Side-chain replacements in a minibinder for a winged helix-turn-helix protein

The starting design is a 63-residue minibinder that sets two helices against a winged helix-turn-helix domain-containing protein from Desulfovibrio. Every structure and every effect on binding described here comes from computation, not experiment.

Target sequence: MDEGMAREPEERGRREKARKAEHAARPMAGLSASASSPTVRLHLWLERDGDMCFGAGRAQLLFQVERLGSLKKAAESLGMSYRAAWGKIQRSEKALGFKLVESRGSRRQGIVLTPEGRAMAEWFQRWFERVESAAVDAASEVFPFPARRFQDDGGESPLR

Starting binder sequence: MVKLYVSKKEAEEIKEDRKHLIKKAIKKGIKNLGEALNPKKEGDKYYVYVPYKFLDDLYNFFQ

Here is the predicted structure of the unmutated complex.
């Protein structure tokens, strides 16, 4: 009597589903509401017509330009050459359809954010923060453990 | 280190700015960077070794 062949696939499927549900309901060892709870990491960016439009790196670059008063210094602080930073800004301006930076005067290195550039960086920051909060809430609802923001784990803000 | 597959265009951008990327990694206190951020070819694909603590910086470099 070999009853396993005809029924085994269906019972295996039910048992696998039941075991997966039972496994998902069990607390994970070492996961608690302590400071060691997992942190959520996110990367967000916008594309337009398949081209890179604006992302965390661009926002960070613009904030650094405003803080340091120099694209060259901002680029260096973010691990890129001046030429690379300029090229990235120009590509974003093309994809967005508006200028992010403008000349401060006759000097080539003297640039400042346009009002639109400042607004875009600030809009992106607010969007990122809202999405991050939603992701943490969702993770805490779905997983059997609480989740934390990246900054709560002592990480650097990706936007500042 | 994390082995990250990248496009050919991304590999070229990393190669061009490698000195700046390494300088930032050193400033962040990341050590043992000899093979880091040095794109290599594997068949038709490109990849680069990235310290885990520098992964976000590299993504931001592209974004």
């Amino acid at each position: 009597m070999d009853e396993g062949m005809a029924r085994e696939p269906e019972e295996r499927g039910r048992r696998e589903k039941a075991r997966k549900a039972e496994h998902a309901a069990r607390p994970m060892a070492g996961l608690s509401a302590s400071a060691s709870s997992p942190t959520v990491r996110l990367h967000l960016w916008l594309e337009r017509d398949g081209d890179m439009c604006f992302g965390a790196g661009r926002a960070q670059l613009l904030f650094q330009v405003e803080r340091l008063g120099s694209l060259k210094k901002a680029a260096e602080s973010l691990g890129m050459s001046y030429r690379a930073a300029w090229g990235k800004i120009q590509r974003s301006e093309k994809a967005l359809g508006f200028k992010l930076v403008e000349s401060r005067g006759s000097r080539r290195q003297g640039i400042v954010l346009t009002p639109e550039g400042r607004a875009m960086a600030e809009w992106f920051q607010r969007w990122f923060e809202r999405v991050e909060s939603a992701a943490v809430d969702a993770a805490s609802e779905v997983f059997p453990f609480p989740a934390r923001r990246f900054q709560d784990d002592g990480g650097e803000s990706p936007l500042r | 280190m994390v082995k990250l597959y990248v496009s050919k265009k991304e590999a070229e951008e990393i190669k061009e700015d490698r000195k700046h990327l390494i300088k930032k990694a050193i400033k962040k206190g990341i050590k043992n960077l000899g093979e880091a951020l040095n794109p290599k070819k594997e068949g038709d694909k490109y990849y680069v070794y990235v310290p885990y603590k520098f992964l976000d910086d590299l993504y931001n470099f592209f974004q």

On the binder's first helix, Glu13 and Glu16 form salt bridges with target Lys88 and Arg83, respectively, and Asp17 hydrogen bonds to target Ser81. Binder His20 and Lys24 lie along the target stretch from Leu78 to Ser81, where a helix gives way to a loop. The second helix meets target Arg41, His43, Gly57, Arg58, Gln60, Met80 and Lys88, and the binder's terminal Gln63 rests against target Trp45 and Gly55. This design is the first reference, and any mutant predicted to bind better takes over that role.

The first mutant carries Asn60Asp in the second helix, where the asparagine touches target Gly57 and hydrogen bonds to target Gln60. Predicted binding is much weaker, and the replacement is dropped. No reliable bound arrangement emerges, so the new contacts are unknown. Aspartate keeps the shape of asparagine, which suggests that its charge or the missing amide hydrogen bond donor is responsible.

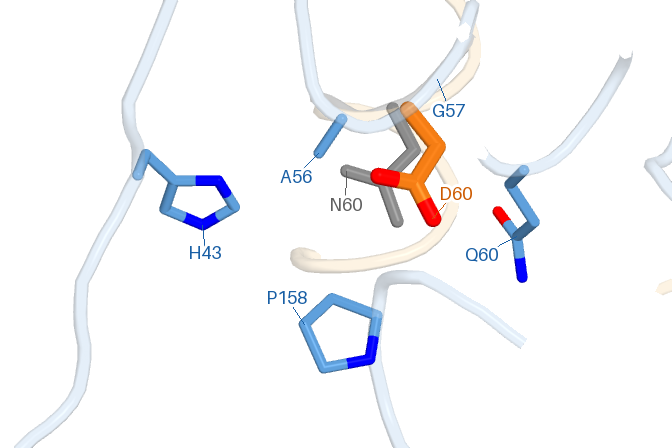
Asn60Asp overlaid on the reference pose, with the old side chain gray, the new one orange, and target His43, Ala56, Gly57, Gln60 and Pro158 blue. Only one of the repeated predictions is pictured each time, with dashes for its possible hydrogen bonds; the text goes by what most predictions agree on, which may be fewer bonds.

Lys28Arg alters a first-helix residue that has no lasting contact with the target. Predicted binding is essentially unchanged, so Lys28 stays. The arginine does form a salt bridge with target Glu156, but such a pair may be worth little if water solvates the separate charges about as well.

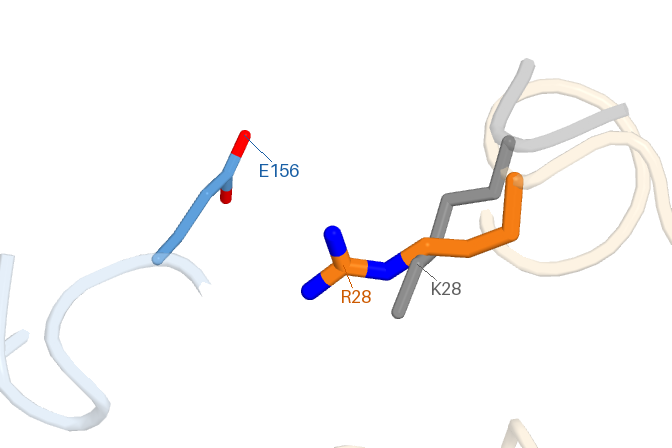
Lys28Arg in the binder, shown with target Glu156.

One turn back along the helix, Lys24Tyr replaces a lysine that lies against target Leu78 and Gly79. The replacement is predicted to boost binding greatly, and this mutant becomes the reference. Tyrosine keeps both contacts and extends to target Ser77. Its broad, rigid ring probably covers the end of the target helix better than a flexible lysine can.

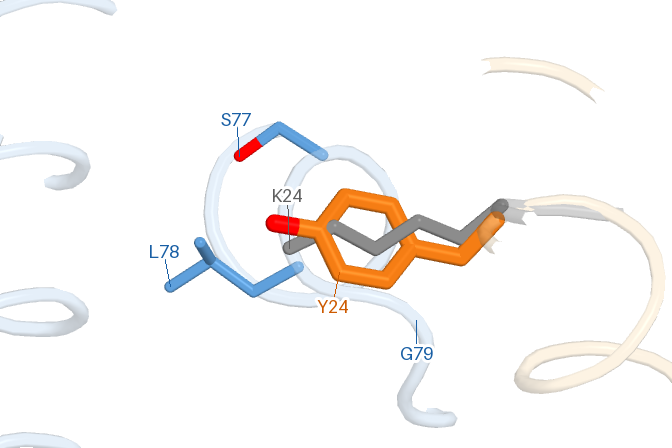
Lys24Tyr beside target Ser77, Leu78 and Gly79.

The next mutant combines Leu21Met with Phe61Ala. Binder Leu21 only grazes target Gly79, whereas Phe61 presses against target Met80 and Lys88 and hydrogen bonds to the latter through its backbone. Together the replacements are predicted to diminish binding, and neither is kept. Met21 remains marginal, while Ala61 retains the backbone bond but loses the packing. Binder Asp17 also loses its packing against target Ser81, and binder Phe62 its backbone bond to target Arg58. Removing the ring is a plausible cause, though the two replacements are not tested separately.

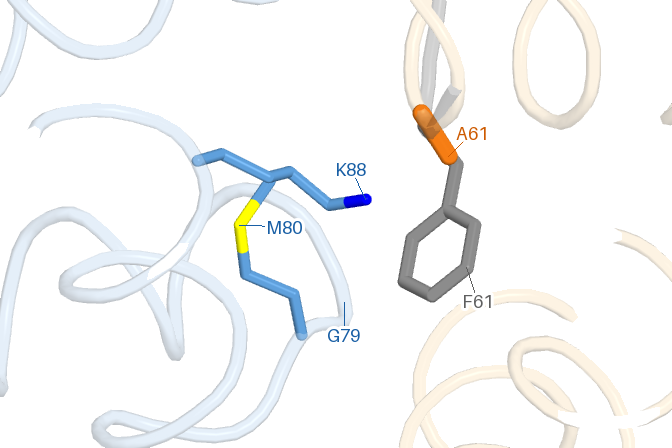
Phe61Ala with target Gly79, Met80 and Lys88.

Leu21Phe and Phe62Arg change the same leucine near target Gly79, along with a phenylalanine whose backbone hydrogen bonds to target Arg58. Predicted binding is far weaker, and the reference stands. The mutant cannot be placed on the target with confidence. A bulkier residue at 21 might disturb the binder's own packing, or arginine might be repelled by target Arg58 and Lys88, but both ideas are conjecture.

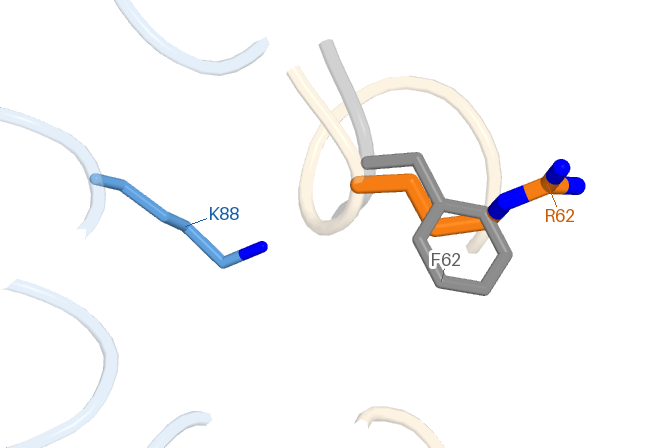
Phe62Arg superimposed on the reference pose, with target Lys88.

Tyr24Ser puts a small polar side chain in place of the ring that covers target Ser77, Leu78 and Gly79. This is predicted to diminish binding sharply, so Tyr24 is retained. Serine makes only glancing contact with Gly79. Taken together, lysine, tyrosine and serine suggest that this position rewards coverage of the target surface, which a hydroxyl on a short side chain cannot supply.

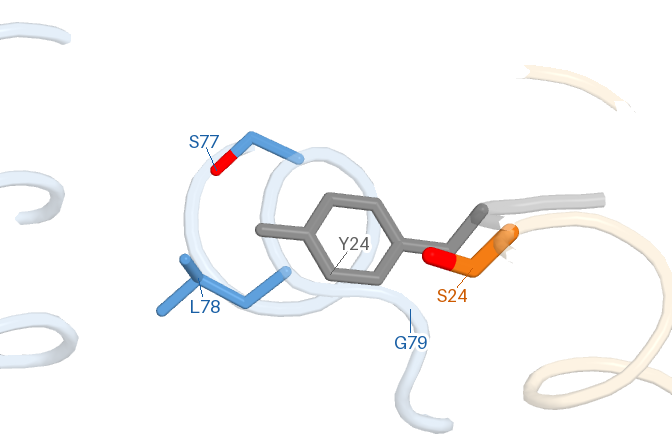
Tyr24Ser alongside target Ser77, Leu78 and Gly79.

In the second helix, Tyr59Phe is paired with Phe62Leu. Binder Tyr59 leans on target His43, and Phe62 makes its backbone bond to target Arg58. The double mutant has much weaker predicted binding and is set aside. Phe59 still meets His43, but Leu62 loses the backbone bond and merely brushes target Met52, Arg58 and Lys88. On the other helix, binder His20 loses target Gly79 and Tyr24 loses target Ser77. These distant losses suggest a shift in how the binder sits, which either replacement could cause.

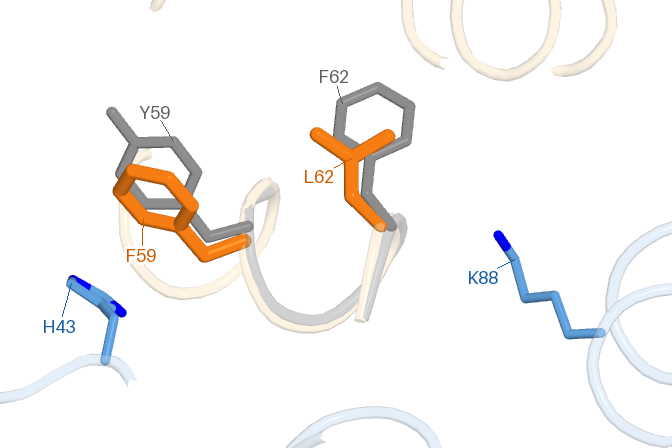
Tyr59Phe and Phe62Leu with target His43 and Lys88.

Asp56Asn neutralizes a binder residue that forms a salt bridge with target Arg41 and both touches and hydrogen bonds to target His43. Predicted binding hardly moves, and Asp56 remains. Asparagine preserves the His43 interactions without the salt bridge. The packing of binder Asp17 against target Ser81 also disappears, as does a backbone bond from binder Gln63 to target Arg58. The charge at position 56 thus appears dispensable, at least while His43 stays engaged.

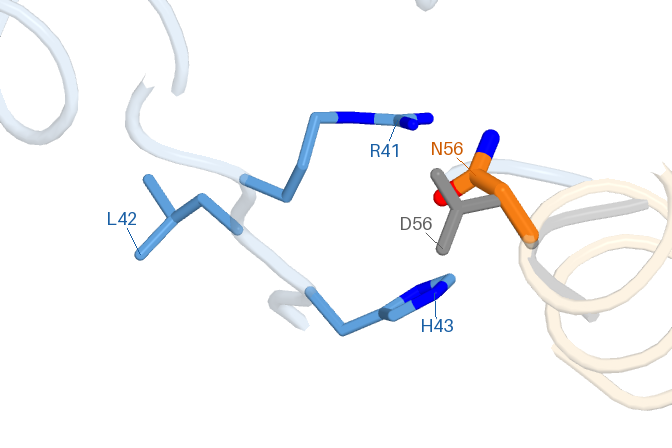
Asp56Asn near target Arg41, Leu42 and His43.

Asn60Asp is now made in the reference containing Tyr24, where binder Asn60 rests against target Gln60. Predicted binding is weaker, so the asparagine is kept. This time a bound structure can be modelled: aspartate holds the contact with Gln60 and adds a hydrogen bond to it, while binder Asp17 loses its packing against target Ser81. These contacts do not readily explain the decline. The cost of partly burying a charge would fit both tests of this replacement.

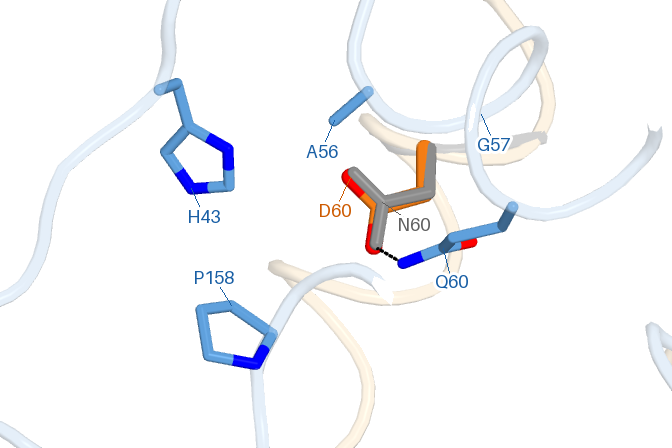
Asn60Asp among target His43, Ala56, Gly57, Gln60 and Pro158.

His20Asn shrinks a first-helix residue that spans target Gly79, Met80 and Ser81. The change is predicted to diminish binding greatly and is not carried forward. Asparagine still reaches Gly79 and Met80 but no longer Ser81. Although it can mimic some of histidine's hydrogen bonding, it probably offers too little flat surface to this loop.

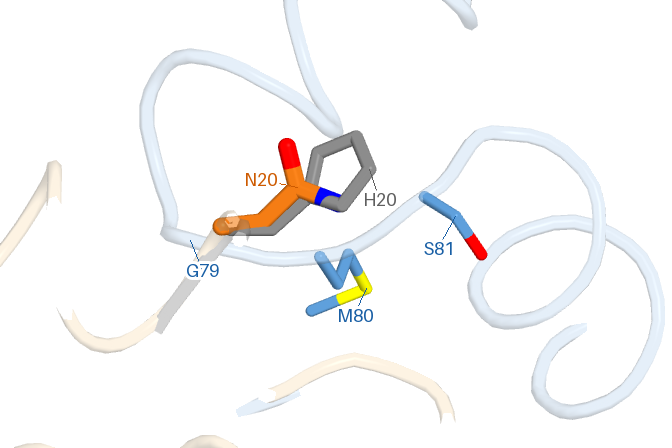
His20Asn at the target loop of Gly79, Met80 and Ser81.

At the binder's C terminus, Gln63Phe replaces a residue that contacts target Trp45, Met52 and Gly55 and makes backbone-to-backbone hydrogen bonds with target Gly55 and Arg58. Predicted binding is stronger, making this mutant, with Tyr24 and Phe63, the reference. Phenylalanine keeps those bonds and lies against Trp45 and Met52, though the Gly55 packing and a further bond to Arg58 are lost. A nonpolar ring likely suits tryptophan and methionine better than a polar amide does.

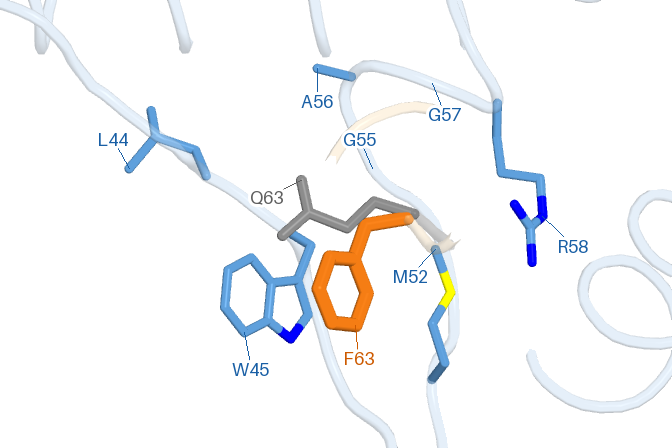
Gln63Phe with nearby target residues, including Trp45, Met52, Gly55 and Arg58.

Glu10Gln and His20Tyr are made together in the first helix. Glu10 has no persistent partner on the target, while His20 lies across target Gly79, Met80 and Ser81. The pair is predicted to boost binding, and both replacements enter the reference. Gln10 likewise finds no partner, and Tyr20 covers the same loop residues as histidine. A larger ring may fit the loop more fully, in keeping with the asparagine result, but a contribution from removing the charge at position 10 cannot be excluded.

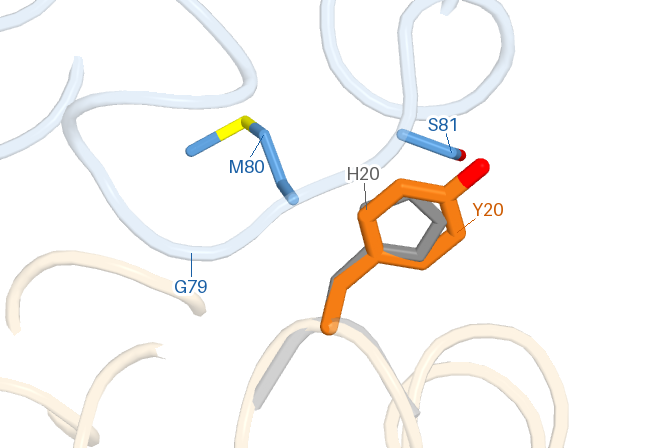
His20Tyr against target Gly79, Met80 and Ser81.

Asp17Ala removes a carboxylate that nestles against target Ser81 and hydrogen bonds to both its backbone and its side chain. Predicted binding becomes far weaker, and Asp17 is retained. No dependable model of the mutant complex is obtained. The aspartate's hydrogen bonds probably fix the first helix against the target loop, a task that a methyl group cannot perform.

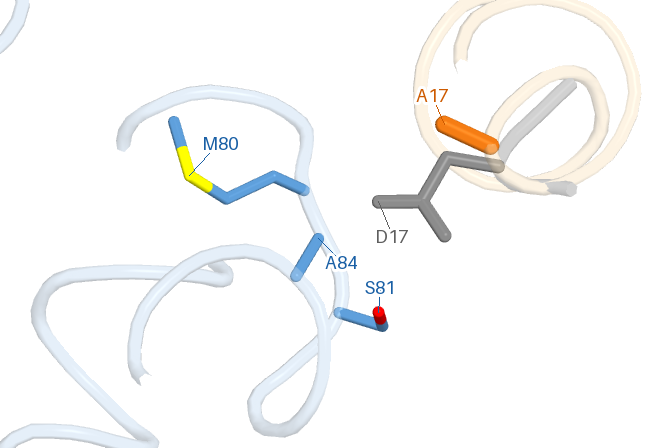
Asp17Ala overlaid on the reference pose, with target Met80, Ser81 and Ala84.

Glu12Lys reverses the charge of a first-helix residue that makes no stable target contact. There is no appreciable change in predicted binding, and Glu12 stays. The lysine gains no contact, while the salt bridge between binder Glu16 and target Arg83 is lost, suggesting that this bridge contributes little.

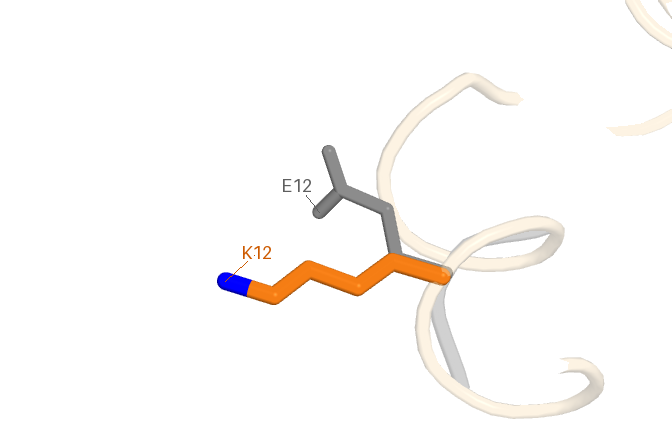
Glu12Lys, with no target residue near enough to be drawn.

Asn38Ile places a hydrophobic side chain in a binder loop, at a position that does not engage the target. Predicted binding is about the same, and the replacement is not adopted. Isoleucine also stays clear of the target, which presumably explains its lack of effect.

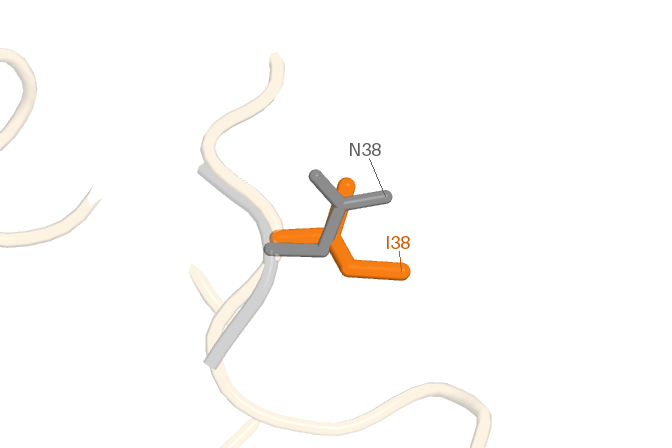
Asn38Ile in the binder, with no target residue in range.

Ile22Leu exchanges one isomer for another at a first-helix position without a regular target contact. The mutant is predicted to bind about as well as the reference, which keeps Ile22. Leucine makes no lasting contact either, and the binder seems to tolerate the altered branching.

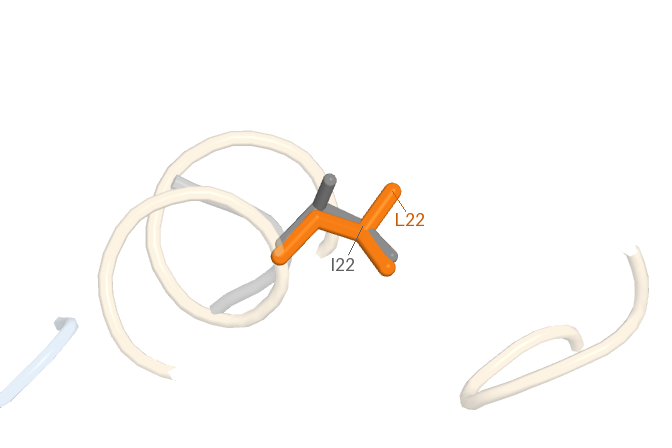
Ile22Leu, with no target residue close enough to appear.

The best design overall carries Glu10Gln, His20Tyr, Lys24Tyr and Gln63Phe. Its predicted binding is much stronger than that of the starting design, and its interface is modelled with confidence.

Final binder sequence: MVKLYVSKKQAEEIKEDRKYLIKYAIKKGIKNLGEALNPKKEGDKYYVYVPYKFLDDLYNFFF

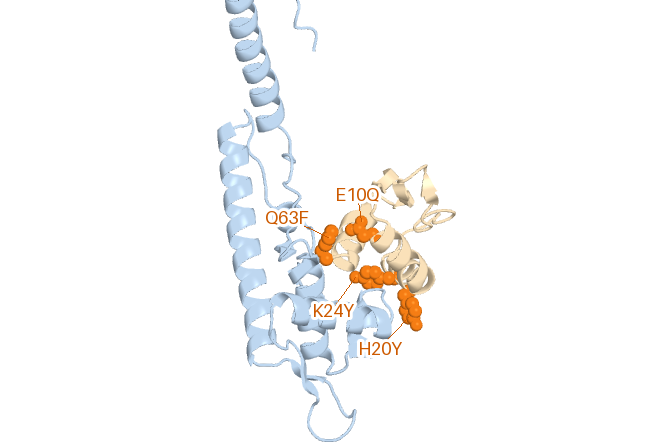
The whole final complex, with the target pale blue, the binder pale orange, and the side chains of binder Gln10, Tyr20, Tyr24 and Phe63 as orange spheres.

Against this target, the predictions favor broad rings over the stretch from Ser77 to Ser81, supplied by tyrosines at binder positions 20 and 24, next to an aspartate at 17 that hydrogen bonds to target Ser81. At binder position 63 they favor phenylalanine against target Trp45 and Met52, with the backbone bonded to target Gly55 and Arg58. On the second helix, position 60 does better with a neutral amide, while 56 accepts aspartate or asparagine beside target His43. The aromatic residues at binder positions 59, 61 and 62 are best retained, although that evidence comes only from double mutants.

The predictions disfavor small side chains at binder positions 20 and 24, alanine at 17 and aspartate at 60. Gaining or losing the salt bridges to target Glu156, Arg41 and Arg83 makes little difference, as do the single replacements away from the interface. Predicted binding appears to depend mainly on well-placed aromatic surface and on the hydrogen bonds that hold it in register.